Edits at the interface of a nanobody against hydroxymyristoyl-ACP dehydratase

The target is hydroxymyristoyl-ACP dehydratase from Xanthomonadales, and the binder is a nanobody. Both chains are numbered sequentially from their first residue, without an antibody numbering scheme.

Target sequence: MSEHATDRFRVAPDHPALPGHFPGNPLVPGVVVLDRVAAALEARGVVLAGFAQVKFAATLKPGEDARIELEPRDARWRFRVLRDADVVAAGEALAR

Starting binder sequence, the first baseline: EVQLVESGGGVVQPGGSLRLSCVASRIDYGIGIMAWYRQTPGNQRDWLATISLDGRTRYADSVKGRFTVSRDNAKNTVYLQMNSLRPEDTALYYCRDLIRLYWGQGTLVTVSS

Folding the sequences together gives this model.
């Protein structure tokens, strides 16, 4: 299966969502990570209806490379967000 | 506990416009991926539009070109600008946070002569 450009991302240190989170030592907020998962789903033509069973297992810092793995399962998509071998986030996305 | 409050509904003539607002309160890290839905009696809620954290938008075919979703992250608010309103747009309008799976209470839009 082809890899989409949206399956990899890096959050810039000047991302608008970062200023309200620990200035000087920013961490990528979970909503930003899930927004990138949403973008990867959109690239596949999926209309997102919500997220379920989301777990954040590790932090992600600006400048770190992340990749998204997606697996369709009926009306759901299982996802993992990975930094190298570490799982940053995992869960399900609900589709229309 | 997150609370979403819609406002801006009312009675408008066909061809008119309304702007709906959805304000989130008690939210720790701001609004996430937000969507607008509408519902008529006896029917499921219909998806209308989605706006991502970074401002990407998607629309249902029934409203594309007439409705515009936007967000103001500083105010934890999402908007729905509705133009060229038709009687079939009469419905209860809801916003939803797709990450936290919360619904608002709805605001009523009535389009009639």
């Amino acid at each position: 299966m082809s890899e989409h450009a949206t399956d990899r991302f890096r959050v810039a240190p000047d991302h608008p969502a970062l200023p309200g989170h620990f200035p000087g030592n920013p961490l990528v907020p979970g909503v930003v990570v899930l927004d990138r998962v949403a973008a990867a789903l959109e690239a596949r033509g999926v209309v997102l209806a919500g997220f379920a069973q989301v777990k954040f297992a590790a932090t992600l810092k600006p400048g770190e490379d992340a990749r998204i793995e997606l697996e369709p399962r009926d009306a759901r998509w299982r996802f993992r967000v990975l930094r190298d071998a570490d799982v940053v986030a995992a869960g399900e996305a609900l589709a229309r | 506990e997150v609370q979403l409050v819609e406002s801006g509904g009312g009675v408008v003539q066909p061809g008119g416009s309304l702007r709906l607002s959805c304000v989130a309160s008690r939210i720790d890290y701001g609004i996430g991926i937000m969507a607008w839905y509408r519902q008529t009696p006896g029917n499921q809620r219909d998806w209308l539009a989605t706006i991502s954290l970074d401002g990407r938008t998607r629309y249902a075919d029934s409203v594309k070109g007439r409705f515009t979703v936007s967000r103001d992250n500083a105010k934890n608010t999402v908007y729905l600008q509705m133009n060229s309103l038709r009687p079939e747009d009469t419905a209860l309008y809801y916003c939803r946070d797709l990450i936290r799976l919360y619904w608002g209470q709805g605001t009523l839009v009535t389009v009639s002569s």

The structures and binding effects described here are all computed predictions; none has been measured.

The first design changes two binder residues, Ile33 to Phe in CDR1 and Leu101 to Asn in CDR3. Judged against the baseline, the pair is predicted to confer diminished binding to the target. Ile33 rests against target Leu48; Phe33 still does, and also meets Ala38. Leu101 lies against Gly50, whereas Asn101 has no lasting contact. Elsewhere, the binder's Asp54 loses its backbone hydrogen bond to Asp35, Arg58 its packing on Glu42, and Leu98 its packing on Leu48. The larger Phe ring may disturb these neighbors, but the edits were made together and cannot be separated. The baseline is unchanged.

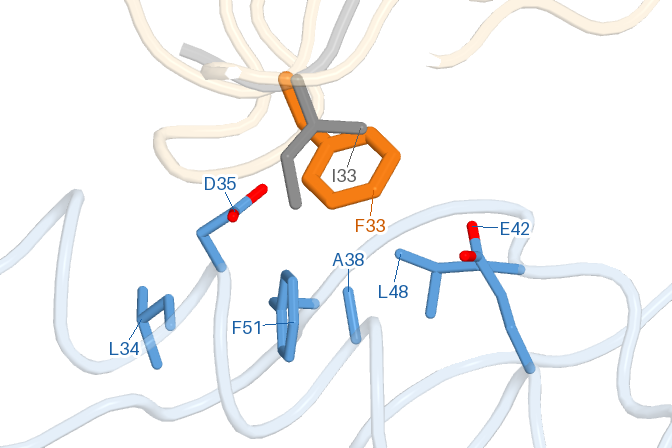
Ile33 to Phe, with the old side chain in gray, the new one in orange and target residues including Ala38, Leu48 and Phe51 in blue. These views use one predicted model apiece and draw its polar contacts as dashes; only those that persist from model to model count as bonds in the text.

The next design takes Arg100 to Lys and Leu101 to Phe, neighbors in CDR3. If both edits are made, the binder is predicted to bind the target far worse. In the baseline Arg100 only grazes Val31, and Leu101 packs on Gly50. With the edits, the model finds no dependable placement for the binder, so no new contacts can be described. Lys keeps the positive charge, so the added bulk of Phe may be the harder change to absorb. The baseline stands.

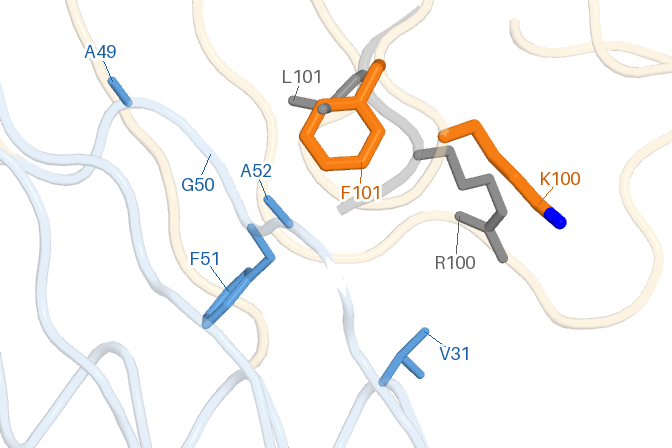
Arg100 to Lys and Leu101 to Phe, laid onto the earlier design's pose near target Val31, Gly50 and Phe51.

Another design combines Ser52 to Phe in CDR2 with Leu101 to Thr in CDR3. Upon these edits, the complex with the target is predicted to form far less readily. Ser52 is a small residue lightly touching Asp35, and Leu101 packs on Gly50. The predicted interface is no longer reliable after the change. A bulky, nonpolar Phe is plausibly a poor replacement for a small polar residue beside an acid, though the Thr edit may share the blame. The baseline is kept.

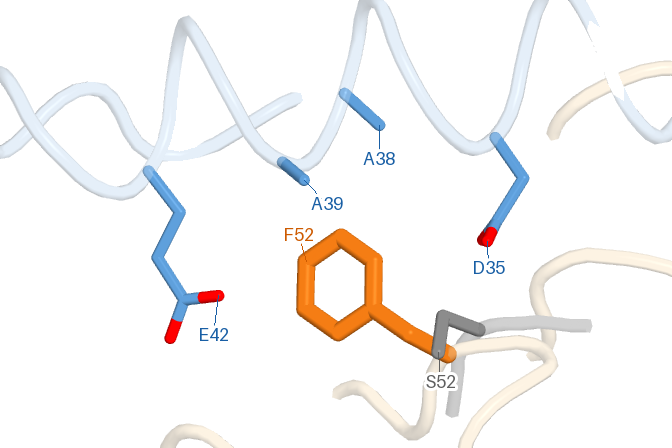
Ser52 to Phe, shown with target Asp35, Ala38, Ala39 and Glu42.

Two CDR2 arginines change next: Arg56 to Asn and Arg58 to Asn. In terms of binding, the pair is predicted to be a large step backward from the baseline. Arg56 forms salt bridges with Asp35 and Glu42, its side chain hydrogen-bonds to the backbone of Asp35, and it packs on Ala39. Arg58 packs on Glu42 and hydrogen-bonds to the backbone of Val46. No trustworthy arrangement survives. Asn is shorter and uncharged, so it cannot replace the salt bridges, a likely part of the loss. The baseline does not move.

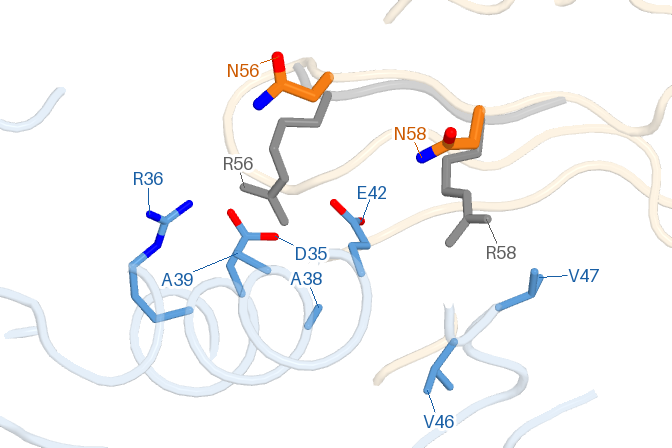
Arg56 to Asn and Arg58 to Asn, laid onto the earlier design's pose near target Asp35, Glu42 and Val46.

The following design changes Tyr29 to Gln in CDR1 and Arg56 to Tyr in CDR2. Checked in silico, it looks like a severe downgrade in predicted binding. Tyr29 makes only slight contact with Val31, while Arg56 has the salt bridges to Asp35 and Glu42 described above. The edited complex has no well-defined predicted interface. Tyr offers size and an aromatic ring but no positive charge for the two acids, which may explain much of the drop. The baseline remains.

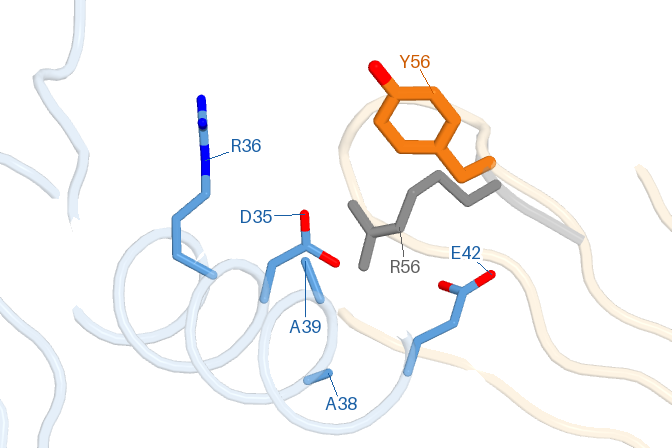
Arg56 to Tyr, shown with target Asp35, Arg36, Ala39 and Glu42.

Two conservative edits come together next, Ile33 to Leu and Leu98 to Val. Judged against the baseline, they are predicted to confer greatly diminished binding to the target. Ile33 packs on Leu48; Leu98 packs on Leu48 and Ala49 and shares a backbone-to-backbone hydrogen bond with Phe51. The model cannot place the edited binder with confidence. All these side chains are nonpolar, so loss of hydrophobic character is not the cause; a small change of shape may be, but the contacts do not settle it. The baseline holds.

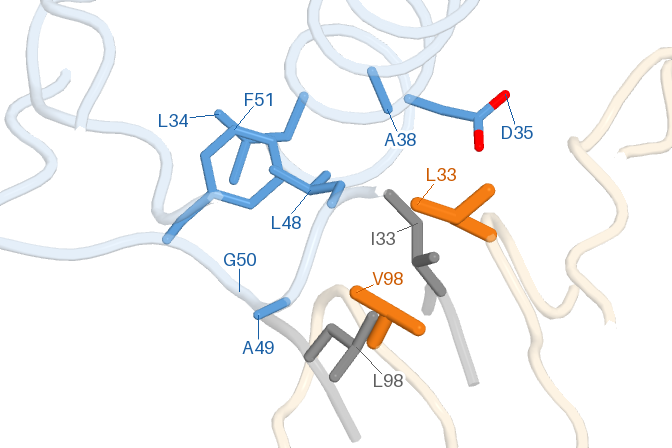
Ile33 to Leu and Leu98 to Val, shown with target Leu48, Ala49 and Phe51.

Arg56 to Gln is now joined by Ile99 to Thr in CDR3. If these edits are made, the binder is predicted to bind the target much worse. Arg56 engages Asp35 and Glu42, and Ile99 packs on Val31, Leu34 and Phe51. The prediction gives no settled contacts for either replacement. Gln lacks the charge for a salt bridge, and Thr is more polar than Ile in a greasy pocket; either could contribute. The baseline is retained.

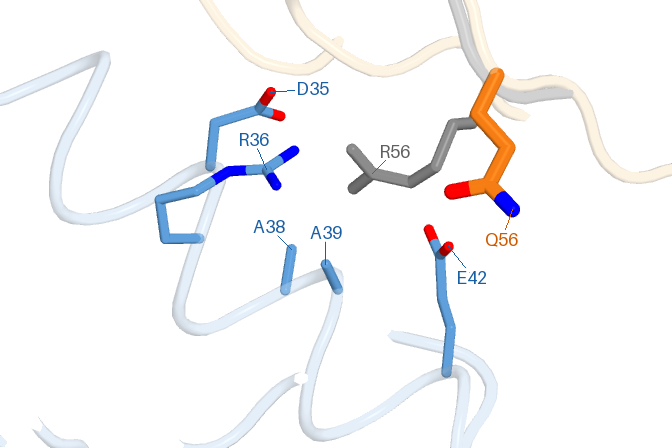
Arg56 to Gln, laid onto the earlier design's pose near target Asp35, Ala39 and Glu42.

The next design pairs Tyr29 to Asp with Asp54 to Glu. Upon these edits, the complex with the target is predicted to form more readily. Asp29 packs on Val31, which Tyr29 only brushed. Glu54 keeps Asp54's salt bridge with Arg36 and backbone hydrogen bond to Asp35, and adds a hydrogen bond to His15. It still sits close to the like-charged Asp35. Glu is longer than Asp, which probably helps it reach His15, but the gain belongs to the pair. Both edits are carried forward, and this design becomes the baseline.

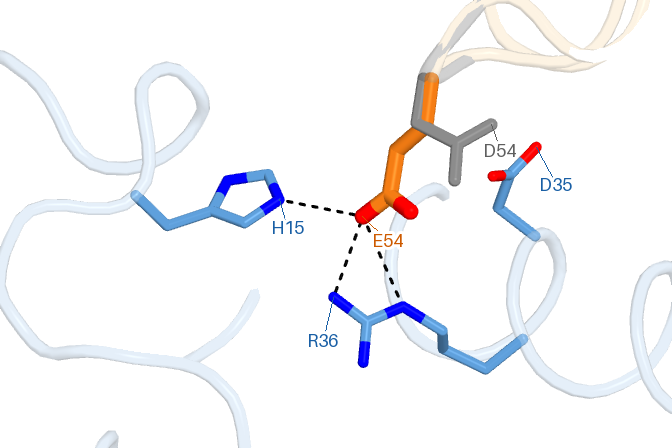
Asp54 to Glu, shown with target His15, Asp35 and Arg36.

On this new baseline, Gly30 becomes Leu and Arg56 becomes Ile. In terms of binding, the design is predicted to be a large step backward from the baseline. Gly30 barely meets Val31, while Arg56 retains its salt bridges to Asp35 and Glu42 and its packing on Ala39. Neither new residue has a dependable predicted position. Ile could still offer a nonpolar surface to Ala39 but nothing to pair with the acids, a probable weakness. The baseline is unaltered.

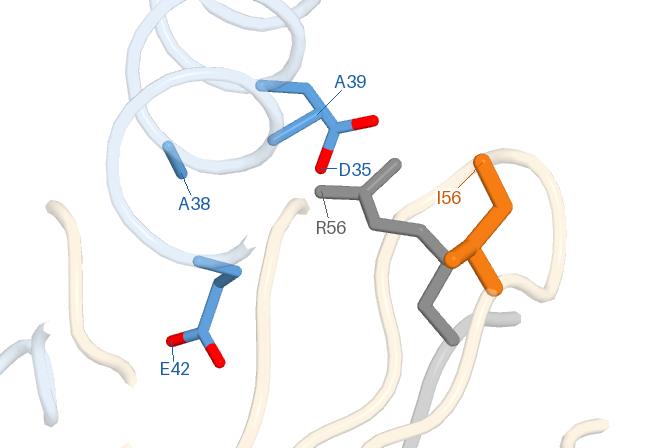
Arg56 to Ile, shown with target Asp35, Ala38, Ala39 and Glu42.

Arg56 to Lys and Leu101 to Phe follow. Checked in silico, the pair looks like a steep downgrade in predicted binding. Arg56 has the same contacts as before, and Leu101 now lightly touches Ala49, Gly50 and Phe51. The edited interface cannot be read with confidence. Lys preserves the positive charge, so charge loss cannot explain this result; the different shape of Lys, the bulk of Phe, or both may matter. The baseline stays in place.

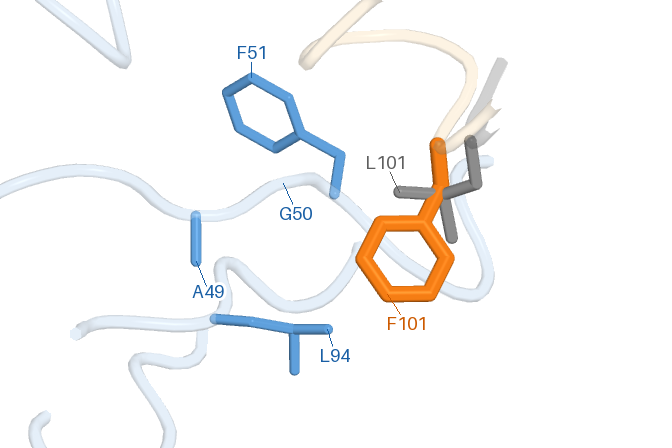
Leu101 to Phe, shown with target Ala49, Gly50, Phe51 and Leu94.

The next design changes Arg58 to Gln in CDR2 and Leu101 to Gly in CDR3. Judged against the baseline, it is predicted to confer improved binding to the target. Gln58 keeps both of Arg58's contacts, the packing on Glu42 and the side-chain hydrogen bond to the backbone of Val46. Gly101 has no steady contact, so little is given up there. The binder's Arg96 gains a hydrogen bond to the backbone of Ala49, while Leu98 loses its backbone bond with Phe51. Gln evidently suffices at position 58, and removing the Leu101 side chain may ease the loop's fit. Both edits are carried forward into a new baseline.

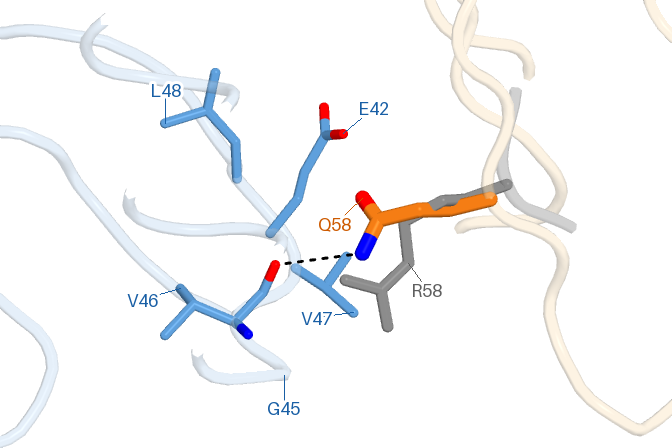
Arg58 to Gln, shown with target Glu42, Val46 and Val47.

Leu53 to Met and Arg56 to Gln, both in CDR2, come next. If they are made, the binder is predicted to bind the target far worse. Leu53 packs on Val31, Val32 and Asp35 and forms a backbone hydrogen bond to Asp35; Arg56 holds Asp35 and Glu42. The model offers no firm interface afterward. Met is still nonpolar, so the lost charge at position 56 is the more obvious liability, though the pair does not prove it. The baseline persists.

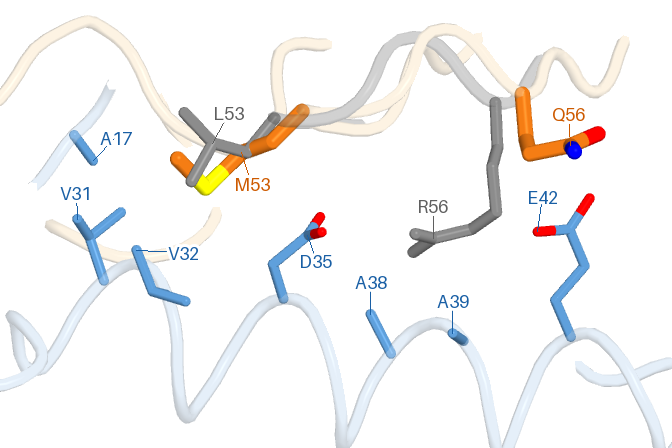
Leu53 to Met and Arg56 to Gln, shown with target Val31, Val32, Asp35 and Glu42.

The following design takes Leu53 to Lys and Leu98 to Phe. Upon these edits, the complex with the target is predicted to form far less readily. Leu53 sits against the two valines and Asp35, and Leu98 against Leu48 and Ala49. No consistent placement emerges for the edited binder. Lys might attract Asp35, but its charge suits Val31 and Val32 poorly, and Phe is larger than Leu; the separate effects are unknown. The baseline is the same as before.

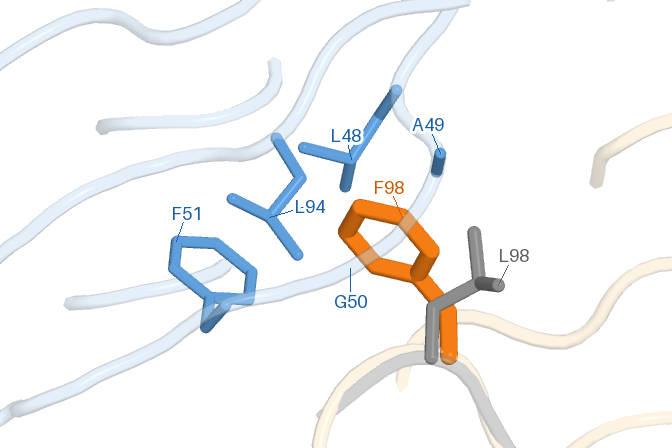
Leu98 to Phe, laid onto the earlier design's pose near target Leu48, Ala49 and Phe51.

Ser52 to Asn is then combined with Gln58 to Met. In terms of binding, this is predicted to be a large step backward from the baseline. Asn52 only grazes Asp35, while Ser52 also touched Glu42. Met58 still packs on Glu42 but loses the hydrogen bond to the backbone of Val46, as expected for a side chain that hydrogen-bonds poorly. Glu54 loses its hydrogen bonds to His15 and Asp35, and Arg56 its bond to the backbone of Asp35. Ile33 newly packs on Asp35, without evident compensation. The baseline carries on.

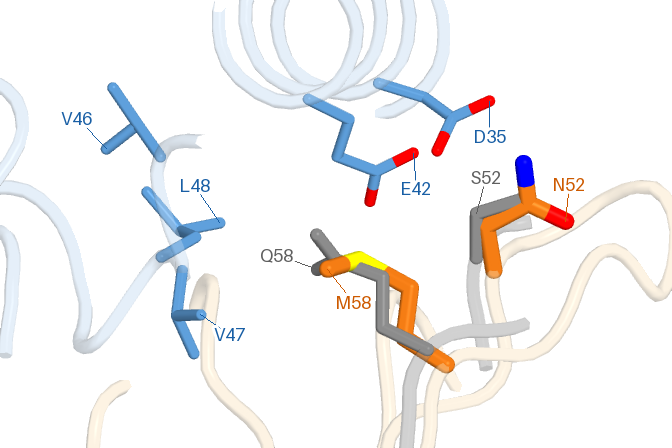
Ser52 to Asn and Gln58 to Met, shown with target Asp35, Glu42 and Val46.

Ser52 to Asn returns, now with Leu53 to Arg. Checked in silico, the design looks like a marked downgrade in predicted binding. Asn52 hydrogen-bonds to Glu42, and Arg53 forms a salt bridge with Asp35 while packing on it. Yet the packing on Val31 and Val32 disappears, as do Leu53's backbone bond to Asp35 and Glu54's hydrogen bonds to His15 and Asp35. Asp29 gains contact with target Pro29. The new polar contacts apparently do not repay these losses. The baseline is not replaced.

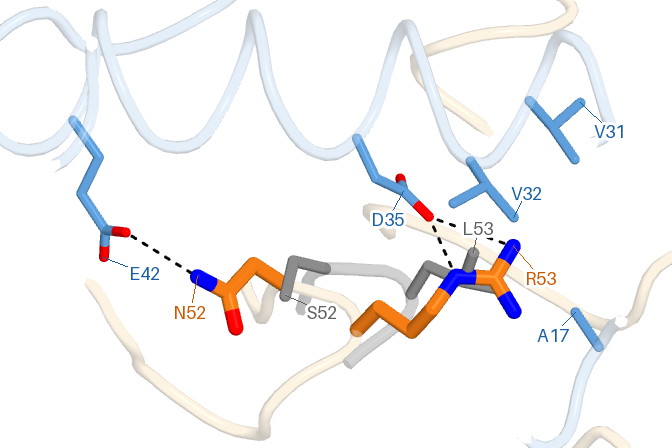
Ser52 to Asn and Leu53 to Arg, shown with target Val31, Val32, Asp35 and Glu42.

Leu53 to Tyr and Leu98 to Val make up the next design. Judged against the baseline, they are predicted to confer essentially no change in binding to the target. Tyr53 gives up Val31 but packs on His15, Ala17, Val32 and Asp35, and the backbone hydrogen bond to Asp35 remains. Val98 keeps Leu48 and loses Ala49, while Ile33 shifts from Leu48 to Phe51. The broad aromatic ring of Tyr may offset the smaller Val. With no gain, neither edit is adopted.

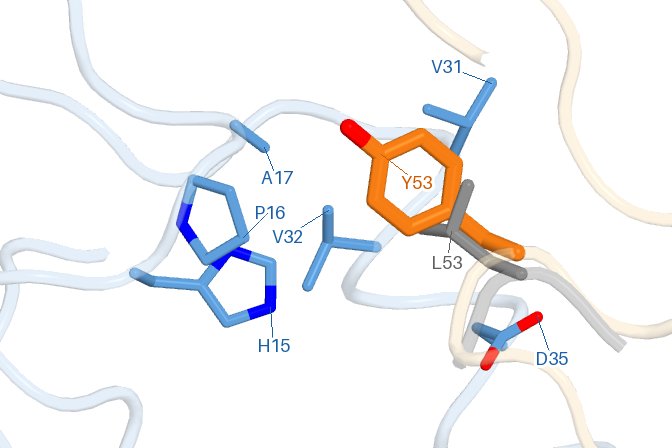
Leu53 to Tyr, shown with target His15, Ala17, Val32 and Asp35.

A further design changes Glu54 to Asp and Arg56 to Thr. If both edits are made, the binder is predicted to bind the target far worse. Glu54 meets His15, Asp35 and Arg36; Arg56 meets Asp35, Ala39 and Glu42. No reliable interface is predicted for the replacements. Asp54 was tolerated in the starting binder, so the uncharged Thr56 is the likelier source of trouble, though this is not isolated. The baseline is still the design with Gln58 and Gly101.

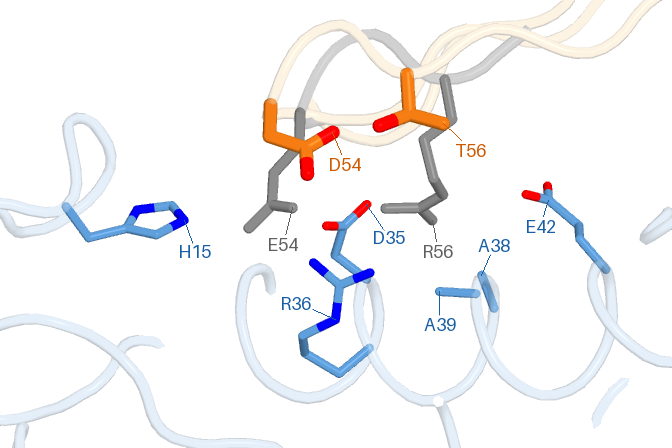
Glu54 to Asp and Arg56 to Thr, shown with target His15, Asp35, Arg36 and Glu42.

That baseline is the overall best. It carries Tyr29 to Asp, Asp54 to Glu, Arg58 to Gln and Leu101 to Gly, and is predicted to bind far better than the starting binder.

Final binder sequence: EVQLVESGGGVVQPGGSLRLSCVASRIDDGIGIMAWYRQTPGNQRDWLATISLEGRTQYADSVKGRFTVSRDNAKNTVYLQMNSLRPEDTALYYCRDLIRGYWGQGTLVTVSS

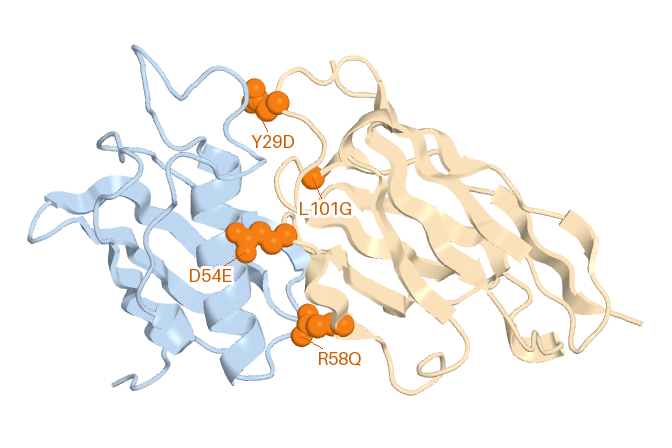
The whole final complex, with the target in pale blue, the binder in pale orange and the side chains that differ from the start as orange spheres.

The predictions favor a binder that matches both the acidic and the greasy parts of this target. Position 56 most consistently favors Arg, set between Asp35 and Glu42: every replacement tried, even Lys, accompanied a large predicted loss, though always beside a second edit. Position 54 favors an acid facing Arg36, with Glu also reaching His15. Position 53 favors a nonpolar or aromatic side chain against the valines; Tyr was tolerated, while designs with Lys or Arg fared badly. Position 58 favors a side chain that can hydrogen-bond to the backbone of Val46, and Gln does this without a charge, but Asn and Met appeared only in failing pairs.

Ile33, Leu98 and Ile99 supply the nonpolar contacts with Leu34, Leu48, Ala49 and Phe51. Ile33 is best left alone on present evidence, Val98 was acceptable in one pairing but not another, and Thr99 was tried only alongside a loss at Arg56. Position 52 seems to favor the small Ser, and position 101 accepts Gly, whereas Phe there twice accompanied a large loss. The main things to avoid are removing the positive charge at position 56, placing one at position 53, and adding bulk at positions 52 or 101.